Target, a universal stress protein from Gammaproteobacteria: MSESDDLPPLLLCLDLEAGSRELACEAARYAARCHMPVRVVHVLQSPLDRRDRAGRLERLQALCHKLLPEVPETHIHLEEGVPEECIVAVAEHYSTGPILLGRRRRQTVERIYVGSTTSAVISLAQRPVLVIPLPVDHP

Starting minibinder: GKKYAVILAAKSKKGKTLPVIVRDSEDFFDMIADLLKAAMKDWKKFKKLLKKLLKKLMKLSDDDFDLPDEVKKEIKKALKELEKE

Folding the sequences together gives this model.
């Protein structure tokens, strides 16, 4: 029954900054509860990030191997460009289900609710977007 | 205090608003999971579950929780939109 009712994958969006491990753990929790596969996307936004593509990919793959071991390498996506455009493009290309984003708070509540990239993804996604508040720790 | 889910709407393929959920405490996990599953299959069930979640958030705000006014305003707008259905 559950296999015949497979849901579209949860799209986990990681920036590889503080909180990314927590966000990956939450993605695993929701994916398991909902019986959704997981796809992962990281966007290389700046020229500096793009120059270290191999290092970024290695970090992304290491995080996924540790925290999302059931996610195959073919479901781990490294994109270059504007984050919200890349995220929506991946979601559309692979017909994903919900998009999972993290948002670090600088203040308790209002910053979780609104942000430029988060707002852009919400406007463009045409699917549910789940936003997880993340700590502002300096690892 | 516990963190609470705040659902921000996203535009659906049919032009209907699909909510965005801000993850909250363990009290909301199962409701959010059920919403995510419903959103992919059954818009009527999704609307019913979303209305239930938003009412629960407003009730918690009235009792002892301090949702920001901007969040309360958006929840009320979403409930009003859902009631038109």
């Amino acid at each position: 029954m559950s296999e015949s009712d497979d849901l579209p994958p949860l799209l986990l969006c990681l920036d590889l900054e503080a909180g990314s491990r927590e966000l990956a753990c939450e993605a695993a929790r929701y994916a398991a509860r909902c019986h959704m596969p997981v796809r992962v996307v990281h966007v290389l936004q700046s020229p500096l990030d793009r120059r270290d593509r191999a290092g970024r990919l290695e970090r992304l793959q290491a995080l996924c191997h540790k925290l999302l071991p059931e996610v195959p390498e073919t479901h781990i996506h490294l994109e270059e460009g504007v984050p919200e455009e890349c995220i929506v493009a991946v979601a559309e290309h692979y017909s994903t289900g919900p998009i999972l984003l993290g948002r670090r708070r600088r203040q308790t509540v209002e910053r979780i609710y609104v942000g430029s990239t988060t707002s852009a993804v919400i406007s463009l996604a045409q699917r549910p977007v789940l936003v997880i508040p993340l700590p502002v720790d300096h690892p | 205090g516990k963190k609470y889910a705040v659902i921000l709407a996203a535009k659906s393929k049919k032009g209907k608003t699909l909510p965005v959920i801000v993850r909250d405490s363990e009290d909301f996990f199962d409701m959010i999971a059920d919403l995510l599953k419903a959103a992919m299959k059954d818009w009527k069930k999704f609307k019913k579950l979303l209305k239930k979640l938003l009412k629960k958030l407003m009730k918690l705000s009235d009792d002892d929780f301090d949702l920001p006014d901007e969040v309360k305003k958006e929840i009320k707008k979403a409930l009003k939109e859902l009631e038109k259905e």

All structures and binding effects described here are computed predictions, and none has been measured in an experiment.

## Round 1: L8I

Binder L8, in strand 1, rests against target I122. With L8I, the binder is predicted to hold the target about as firmly, so the starting sequence remains the working design. The pose shifts: I8 and binder V6 meet target L130, and binder I7 forms a backbone hydrogen bond with target V131. These new contacts bring no net advantage.

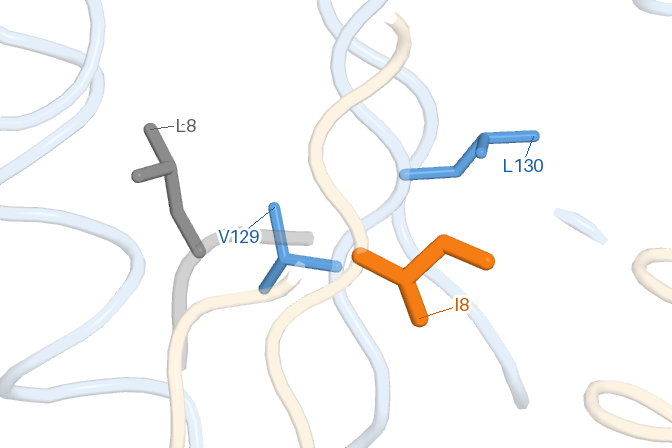
L8I near target V129 and L130, with the old binder laid onto the new pose, the old side chain gray, the new one orange and target residues blue. These views use one predicted model apiece and draw its polar contacts as dashes; a bond that most other predictions lack is treated as absent in the text.

## Round 2: K11E/L18Y/I32K

Binder K11 in strand 1 grazes target Q126, L18 in strand 2 has no lasting contact, and I32 in helix 1 sits against target Y30 and L130. The variant is predicted to perform worse than the working design and is dropped. E11 leans on target Q126, Y18 stays unengaged, and K32 hydrogen-bonds to target Y30 but loses L130. A charge in this hydrophobic patch is the likely cost, though I32K is not isolated.

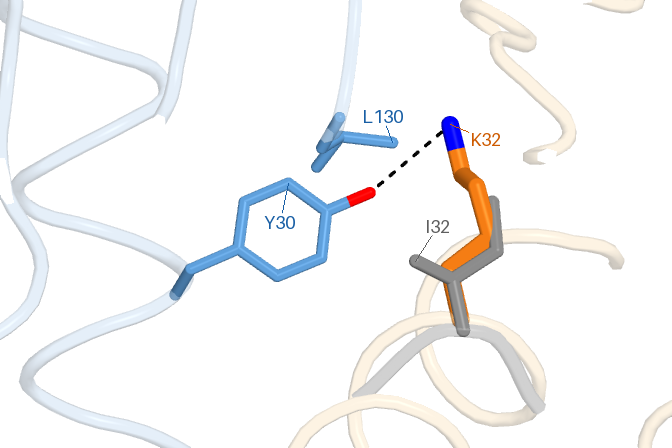
I32K beside target Y30 and L130.

## Round 3: V71M

Binder V71, in helix 3, brushes target V109 and Y113. V71M is modelled to bind about as well as the working design and is not kept. Methionine finds no stable partner. Binder A9 gains a backbone hydrogen bond with target V129 while binder L8 leaves target I122, changes that may offset each other.

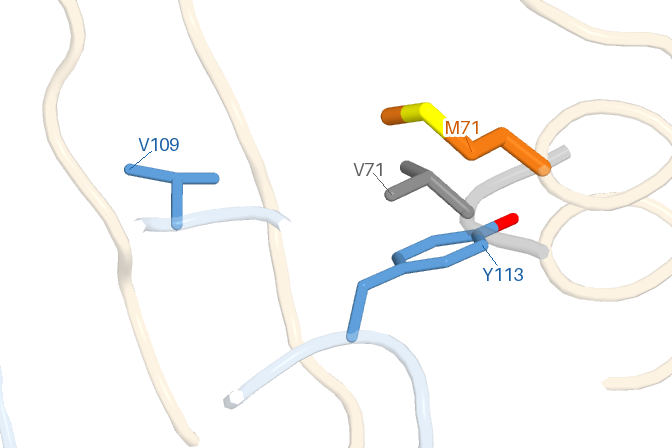
V71M with target V109 and Y113.

## Round 4: E74L

Binder E74, in helix 3, lies against target Y113 and hydrogen-bonds to it. E74L has an essentially neutral influence on predicted binding, and E74 stays. Leucine makes no persistent contact, and binder L8 loses target I122, so the bond to Y113 appears dispensable.

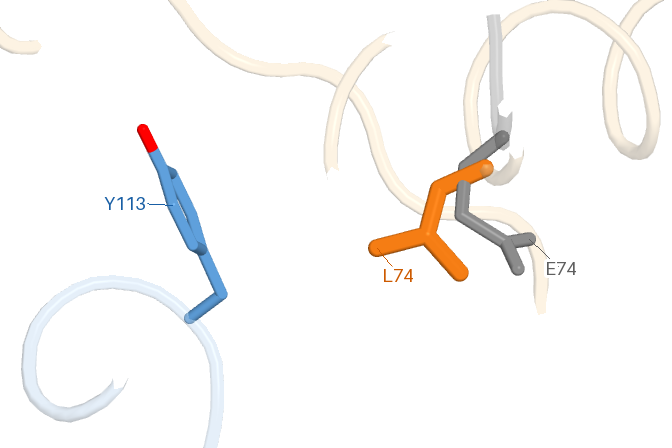
E74L with target Y113.

## Round 5: K13E

Binder K13 lies in a loop with no regular target partner. With K13E, predicted binding moves neither up nor down appreciably, and the substitution is left out. The pose shifts and binder K11 hydrogen-bonds to the backbone of target S123. E13 remains unengaged, which probably explains why charge reversal is tolerated.

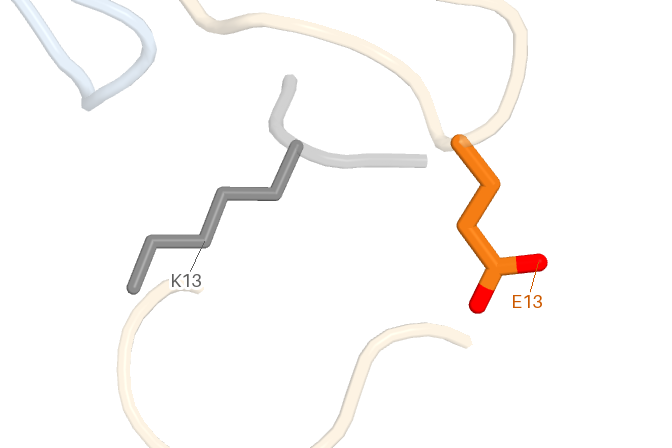
K13E with the old binder laid onto the new pose and no target residue near enough to draw.

## Round 6: F29K/A33L/E74Y

In binder helix 1, F29 covers target R29, Y30 and R33, and A33 nestles against the last two. Binder E74 bonds to target Y113. With these substitutions, the binder is predicted to hold the target far less firmly, and none is kept. No reliable pose emerges, so new contacts cannot be read. Lysine between arginines and crowding at position 33 are both plausible causes.

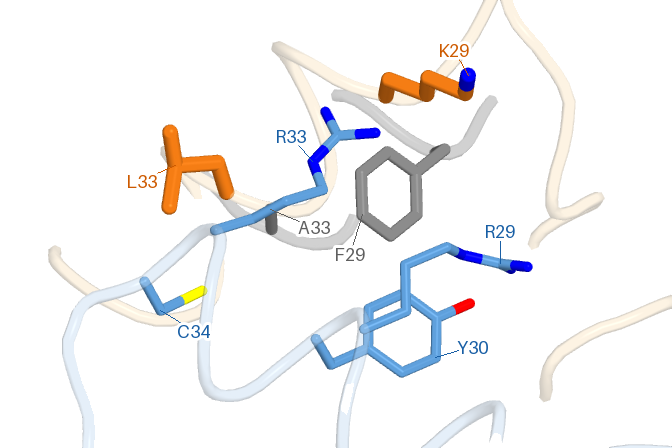
F29K/A33L with target R29, Y30, R33 and C34.

## Round 7: F29I

This substitution changes only binder F29, whose ring spans target R29, Y30 and R33. The variant is predicted to perform worse than the working design, so F29 stays. In a shifted pose, I29 reaches only target R33. Binder A33 loses target R33 and binder L8 loses target I122, although binder V6 gains target L130. Hydrophobicity alone seems insufficient, as a broad ring can cover more of this helix face.

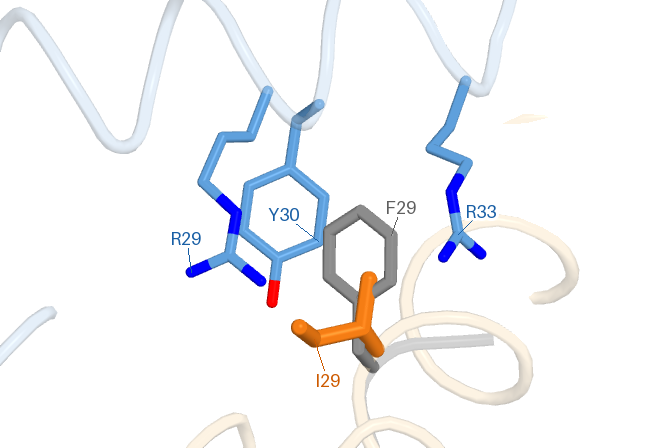
F29I with target R29, Y30 and R33.

## Round 8: F29H/D30S/E70D

Binder F29 lies across target R29, Y30 and R33, neighboring D30 forms a salt bridge with target R33, and E70 in helix 3 skims target Y113. The variant is modelled as a far worse binder than the working design and is discarded. Its placement is too uncertain to assign contacts. A more polar ring and a lost charge may together weaken the hold of helix 1.

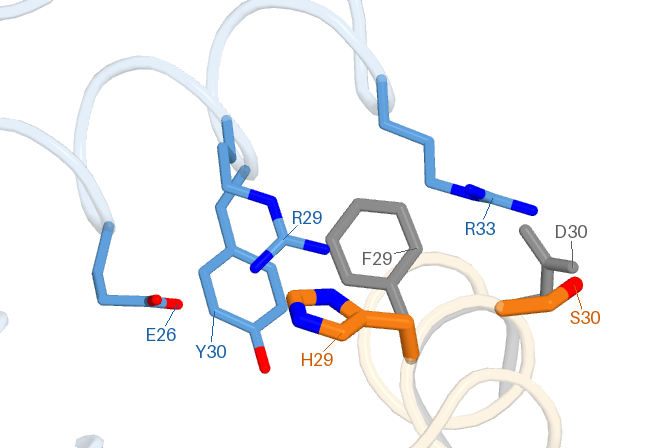
F29H/D30S with target E26, R29, Y30 and R33.

## Round 9: V71E

Binder V71 makes only glancing contact with target V109 and Y113. V71E favors predicted binding and enters the working design. E71 settles against target I112, and the pose shifts. Binder V6 meets target L130, binder I7 pairs its backbone with target V131, and binder L8 leaves target I122. Strand pairing may contribute, but it also appears in round 1 without benefit, so the contacts do not fully explain the gain.

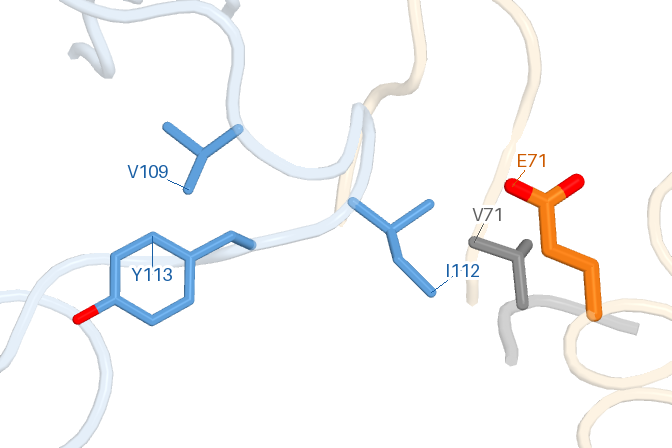
V71E with target V109, I112 and Y113.

## Round 10: A10V/P19K/E70D

In the working design, binder A10 in strand 1, P19 in strand 2 and E70 in helix 3 all lack steady target contacts. Predicted binding moves sharply upward, and all three substitutions are carried forward. V10 packs against target P128, K19 grazes target I122, and D70 forms a salt bridge with target R111. Added hydrophobic contact, charge pairing and removal of a proline from a strand could each help, but their shares cannot be separated.

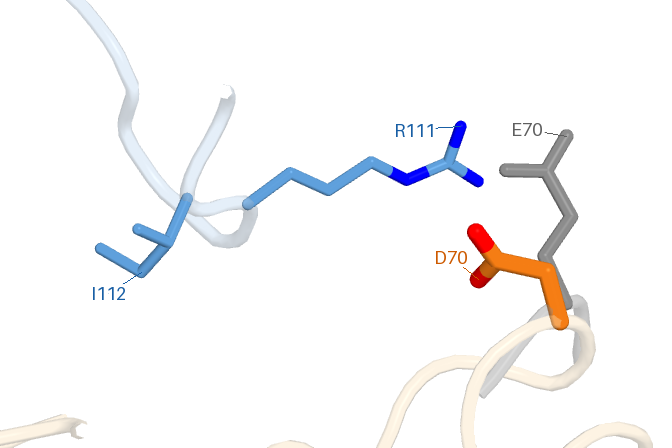
E70D with target R111 and I112.

## Round 11: R23E

Binder R23, in a loop, hydrogen-bonds to the backbone of target E110. With R23E, the binder is predicted to hold the target less firmly, so R23 stays. E23 has no lasting contact, and binder E26 no longer sits close to target E26. Beyond losing the hydrogen bond, the substitution puts a negative charge near acidic E110, which may be the main penalty.

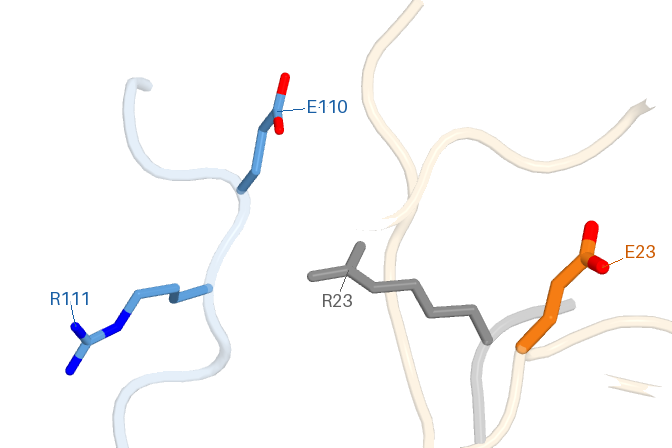
R23E with target E110 and R111.

## Round 12: K3R/L8D/I32K

Binder loop residue K3 brushes target R105, while binder L8 and I32 both rest on target L130, with I32 also touching target Y30. The variant is predicted to perform far worse than the working design and is dropped. R3 skims target P133, K32 hydrogen-bonds to target Y30, and D8 meets target I122 and the backbone of V129. As the pose shifts, the backbone bond to target V131 passes from binder I7 to V6. The two new charges probably disrupt the hydrophobic cover over L130.

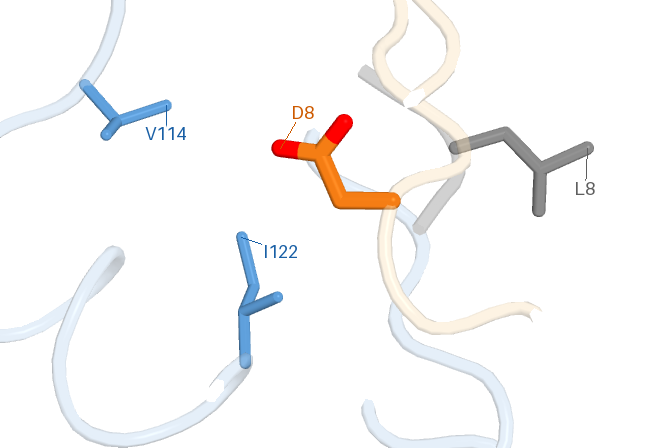
L8D with target V114 and I122, the old binder laid onto the new pose.

## Round 13: V6Y

Binder V6, in strand 1, fits among target L130, I132 and P133. V6Y is modelled as a far worse binder than the working design and is rejected. Tyrosine keeps those partners, reaches target Y30 and hydrogen-bonds to target E26. The contacts alone do not explain the loss, but the ring may be too bulky for a site suited to valine.

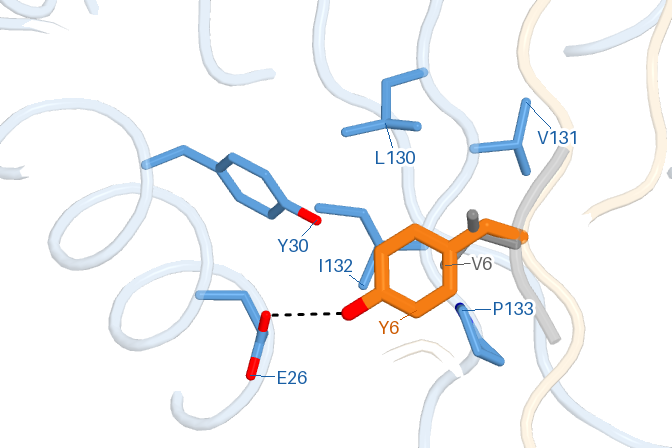
V6Y among target E26, Y30, L130, I132 and P133.

## Round 14: A5G/V6Y/L49A

Binder loop residue A5 touches target I112, V6 sits among target L130, I132 and P133, and L49 in helix 2 has no regular target partner. Together, the substitutions strongly disfavor predicted binding and are not kept. G5 makes only faint contacts, Y6 again reaches target E26 and Y30 but loses P133, and A49 stays unengaged. Given round 13, V6Y could account for the loss by itself.

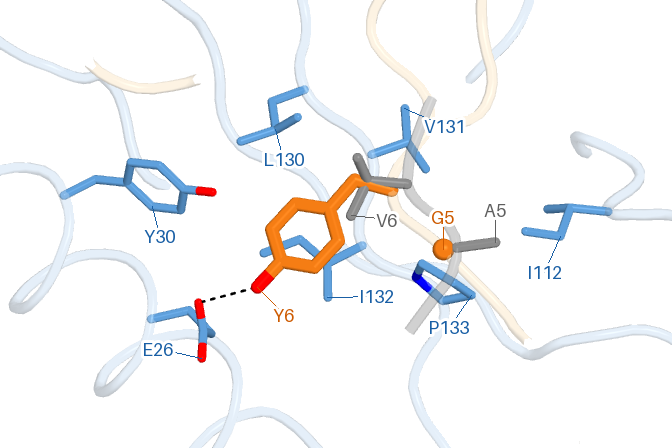
A5G/V6Y with target E26, Y30, I112 and L130 through P133.

## Round 15: K3P

Binder K3, in the loop before strand 1, only just reaches target R105. With K3P, predicted binding stays about level, and the working design is unchanged. P3 makes no steady contact, while binder K11 comes to rest on target Q126. Position 3 appears peripheral.

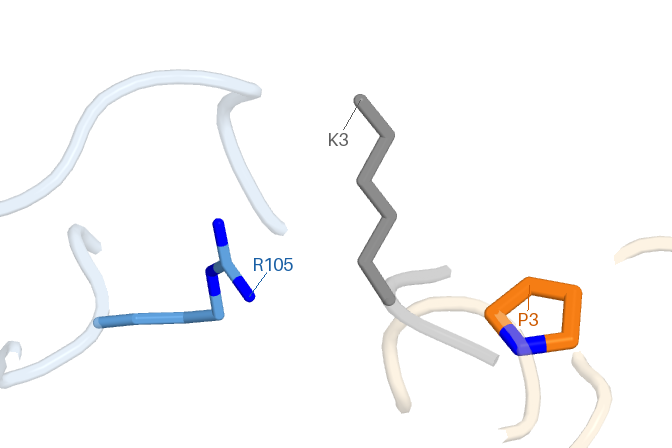
K3P with target R105.

## Round 16: A5G/I7A/R23P

Binder A5 and I7 touch target I112, I7 also pairs with target V131, and binder R23 bonds to the backbone of target E110. With these substitutions, the binder is predicted to hold the target about as firmly, and none is adopted. G5 grazes target P133, P23 loses the hydrogen bond, and A7 retains both packing and backbone pairing with target V131. Position 7 seems to matter mainly through its backbone. The R23 bond looks expendable, though new contacts of binder Y4 with target R105 and binder K19 with target I122 may compensate.

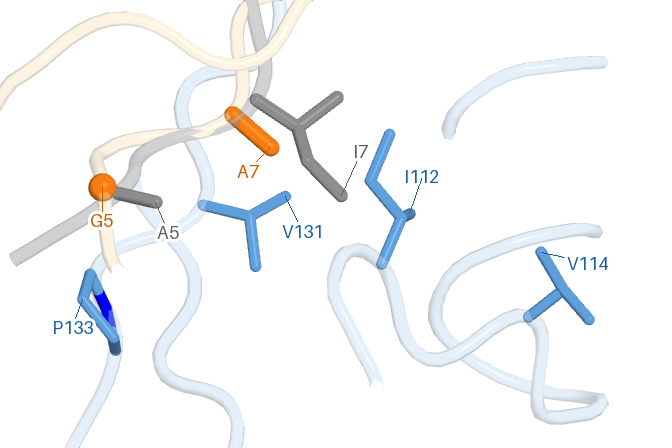
A5G/I7A with target I112, V114, V131 and P133.

## Round 17: A5V/K11Y/R23K

Binder A5 rests on target I112, while binder K11 and R23 bond to the backbones of target S123 and E110, respectively. The variant is predicted to perform far worse than the working design and is discarded. V5 adds target P133, Y11 moves onto target Q126 and R127, and K23 is unengaged. Both hydrogen bonds vanish and binder V10 leaves target P128, although binder T17 gains target I122. Tyrosine may unseat this end of strand 1, but no single cause is isolated.

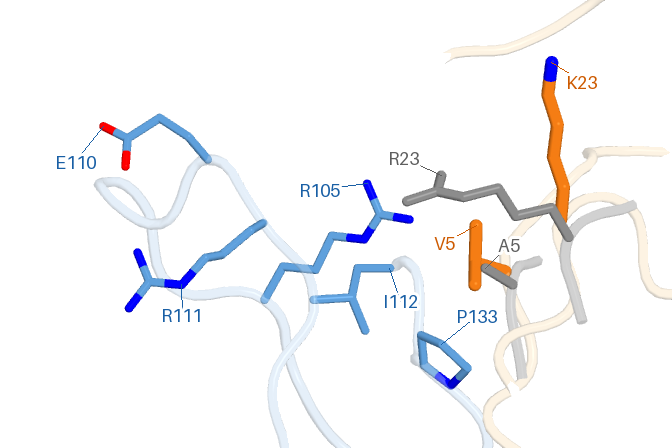
A5V/R23K with target R105, E110, R111, I112 and P133.

## Round 18: L8D

Binder L8 lies on target L130 in the paired strand. L8D is modelled as a far worse binder than the working design, so leucine stays. As in round 12, the pose shifts, D8 meets target I122 and V129, and binder V6 leaves target L130 and replaces I7 as the backbone partner of target V131. L8D alone thus suffices for that rearrangement. Since isoleucine is tolerated in round 1, this position probably needs a nonpolar side chain.

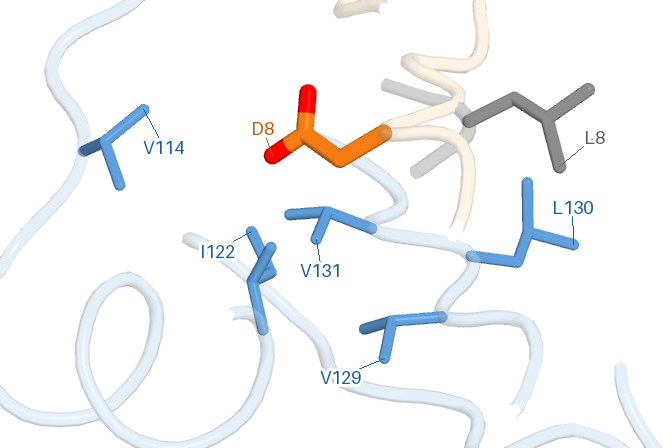
L8D with target V114, I122, V129, L130 and V131.

## The resulting design

The best design carries A10V/P19K/E70D/V71E and is predicted to bind far better than the start, with a confidently modelled interface.

Its sequence: GKKYAVILAVKSKKGKTLKVIVRDSEDFFDMIADLLKAAMKDWKKFKKLLKKLLKKLMKLSDDDFDLPDDEKKEIKKALKELEKE

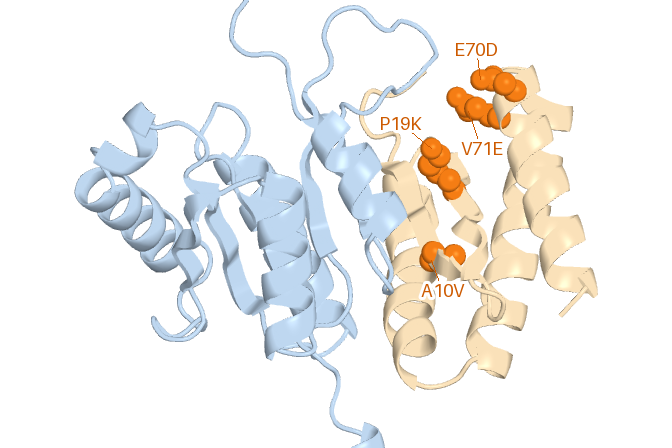
The final complex, with the target pale blue, the binder pale orange and side chains that differ from the start as orange spheres.

The predictions favor a binder that lays a strand along the target's strand, with binder I7 and A9 pairing to the backbones of target V129 through V131. Its side chains are best kept nonpolar: compact valine at 6, an aliphatic residue at 8 over target L130, and V10 against target P128.

Binder helix 1 supplies the other main surface. The models favor phenylalanine at 29 and are consistent with a hydrophobic residue at 32 and a small one at 33, all around target Y30. Binder D30 and D34 pair with target R33, while L36, A39 and M40, never varied, cover the patch around target P98 and P128. In helix 3, the favored design places D70 by target R111 and E71 against target I112.

The predictions argue against aspartate at binder position 8, tyrosine at 6, loss of the phenyl ring at 29 and glutamate at 23. Lysine at 32 and tyrosine at 11 are also suspect, though each is tested only alongside other substitutions.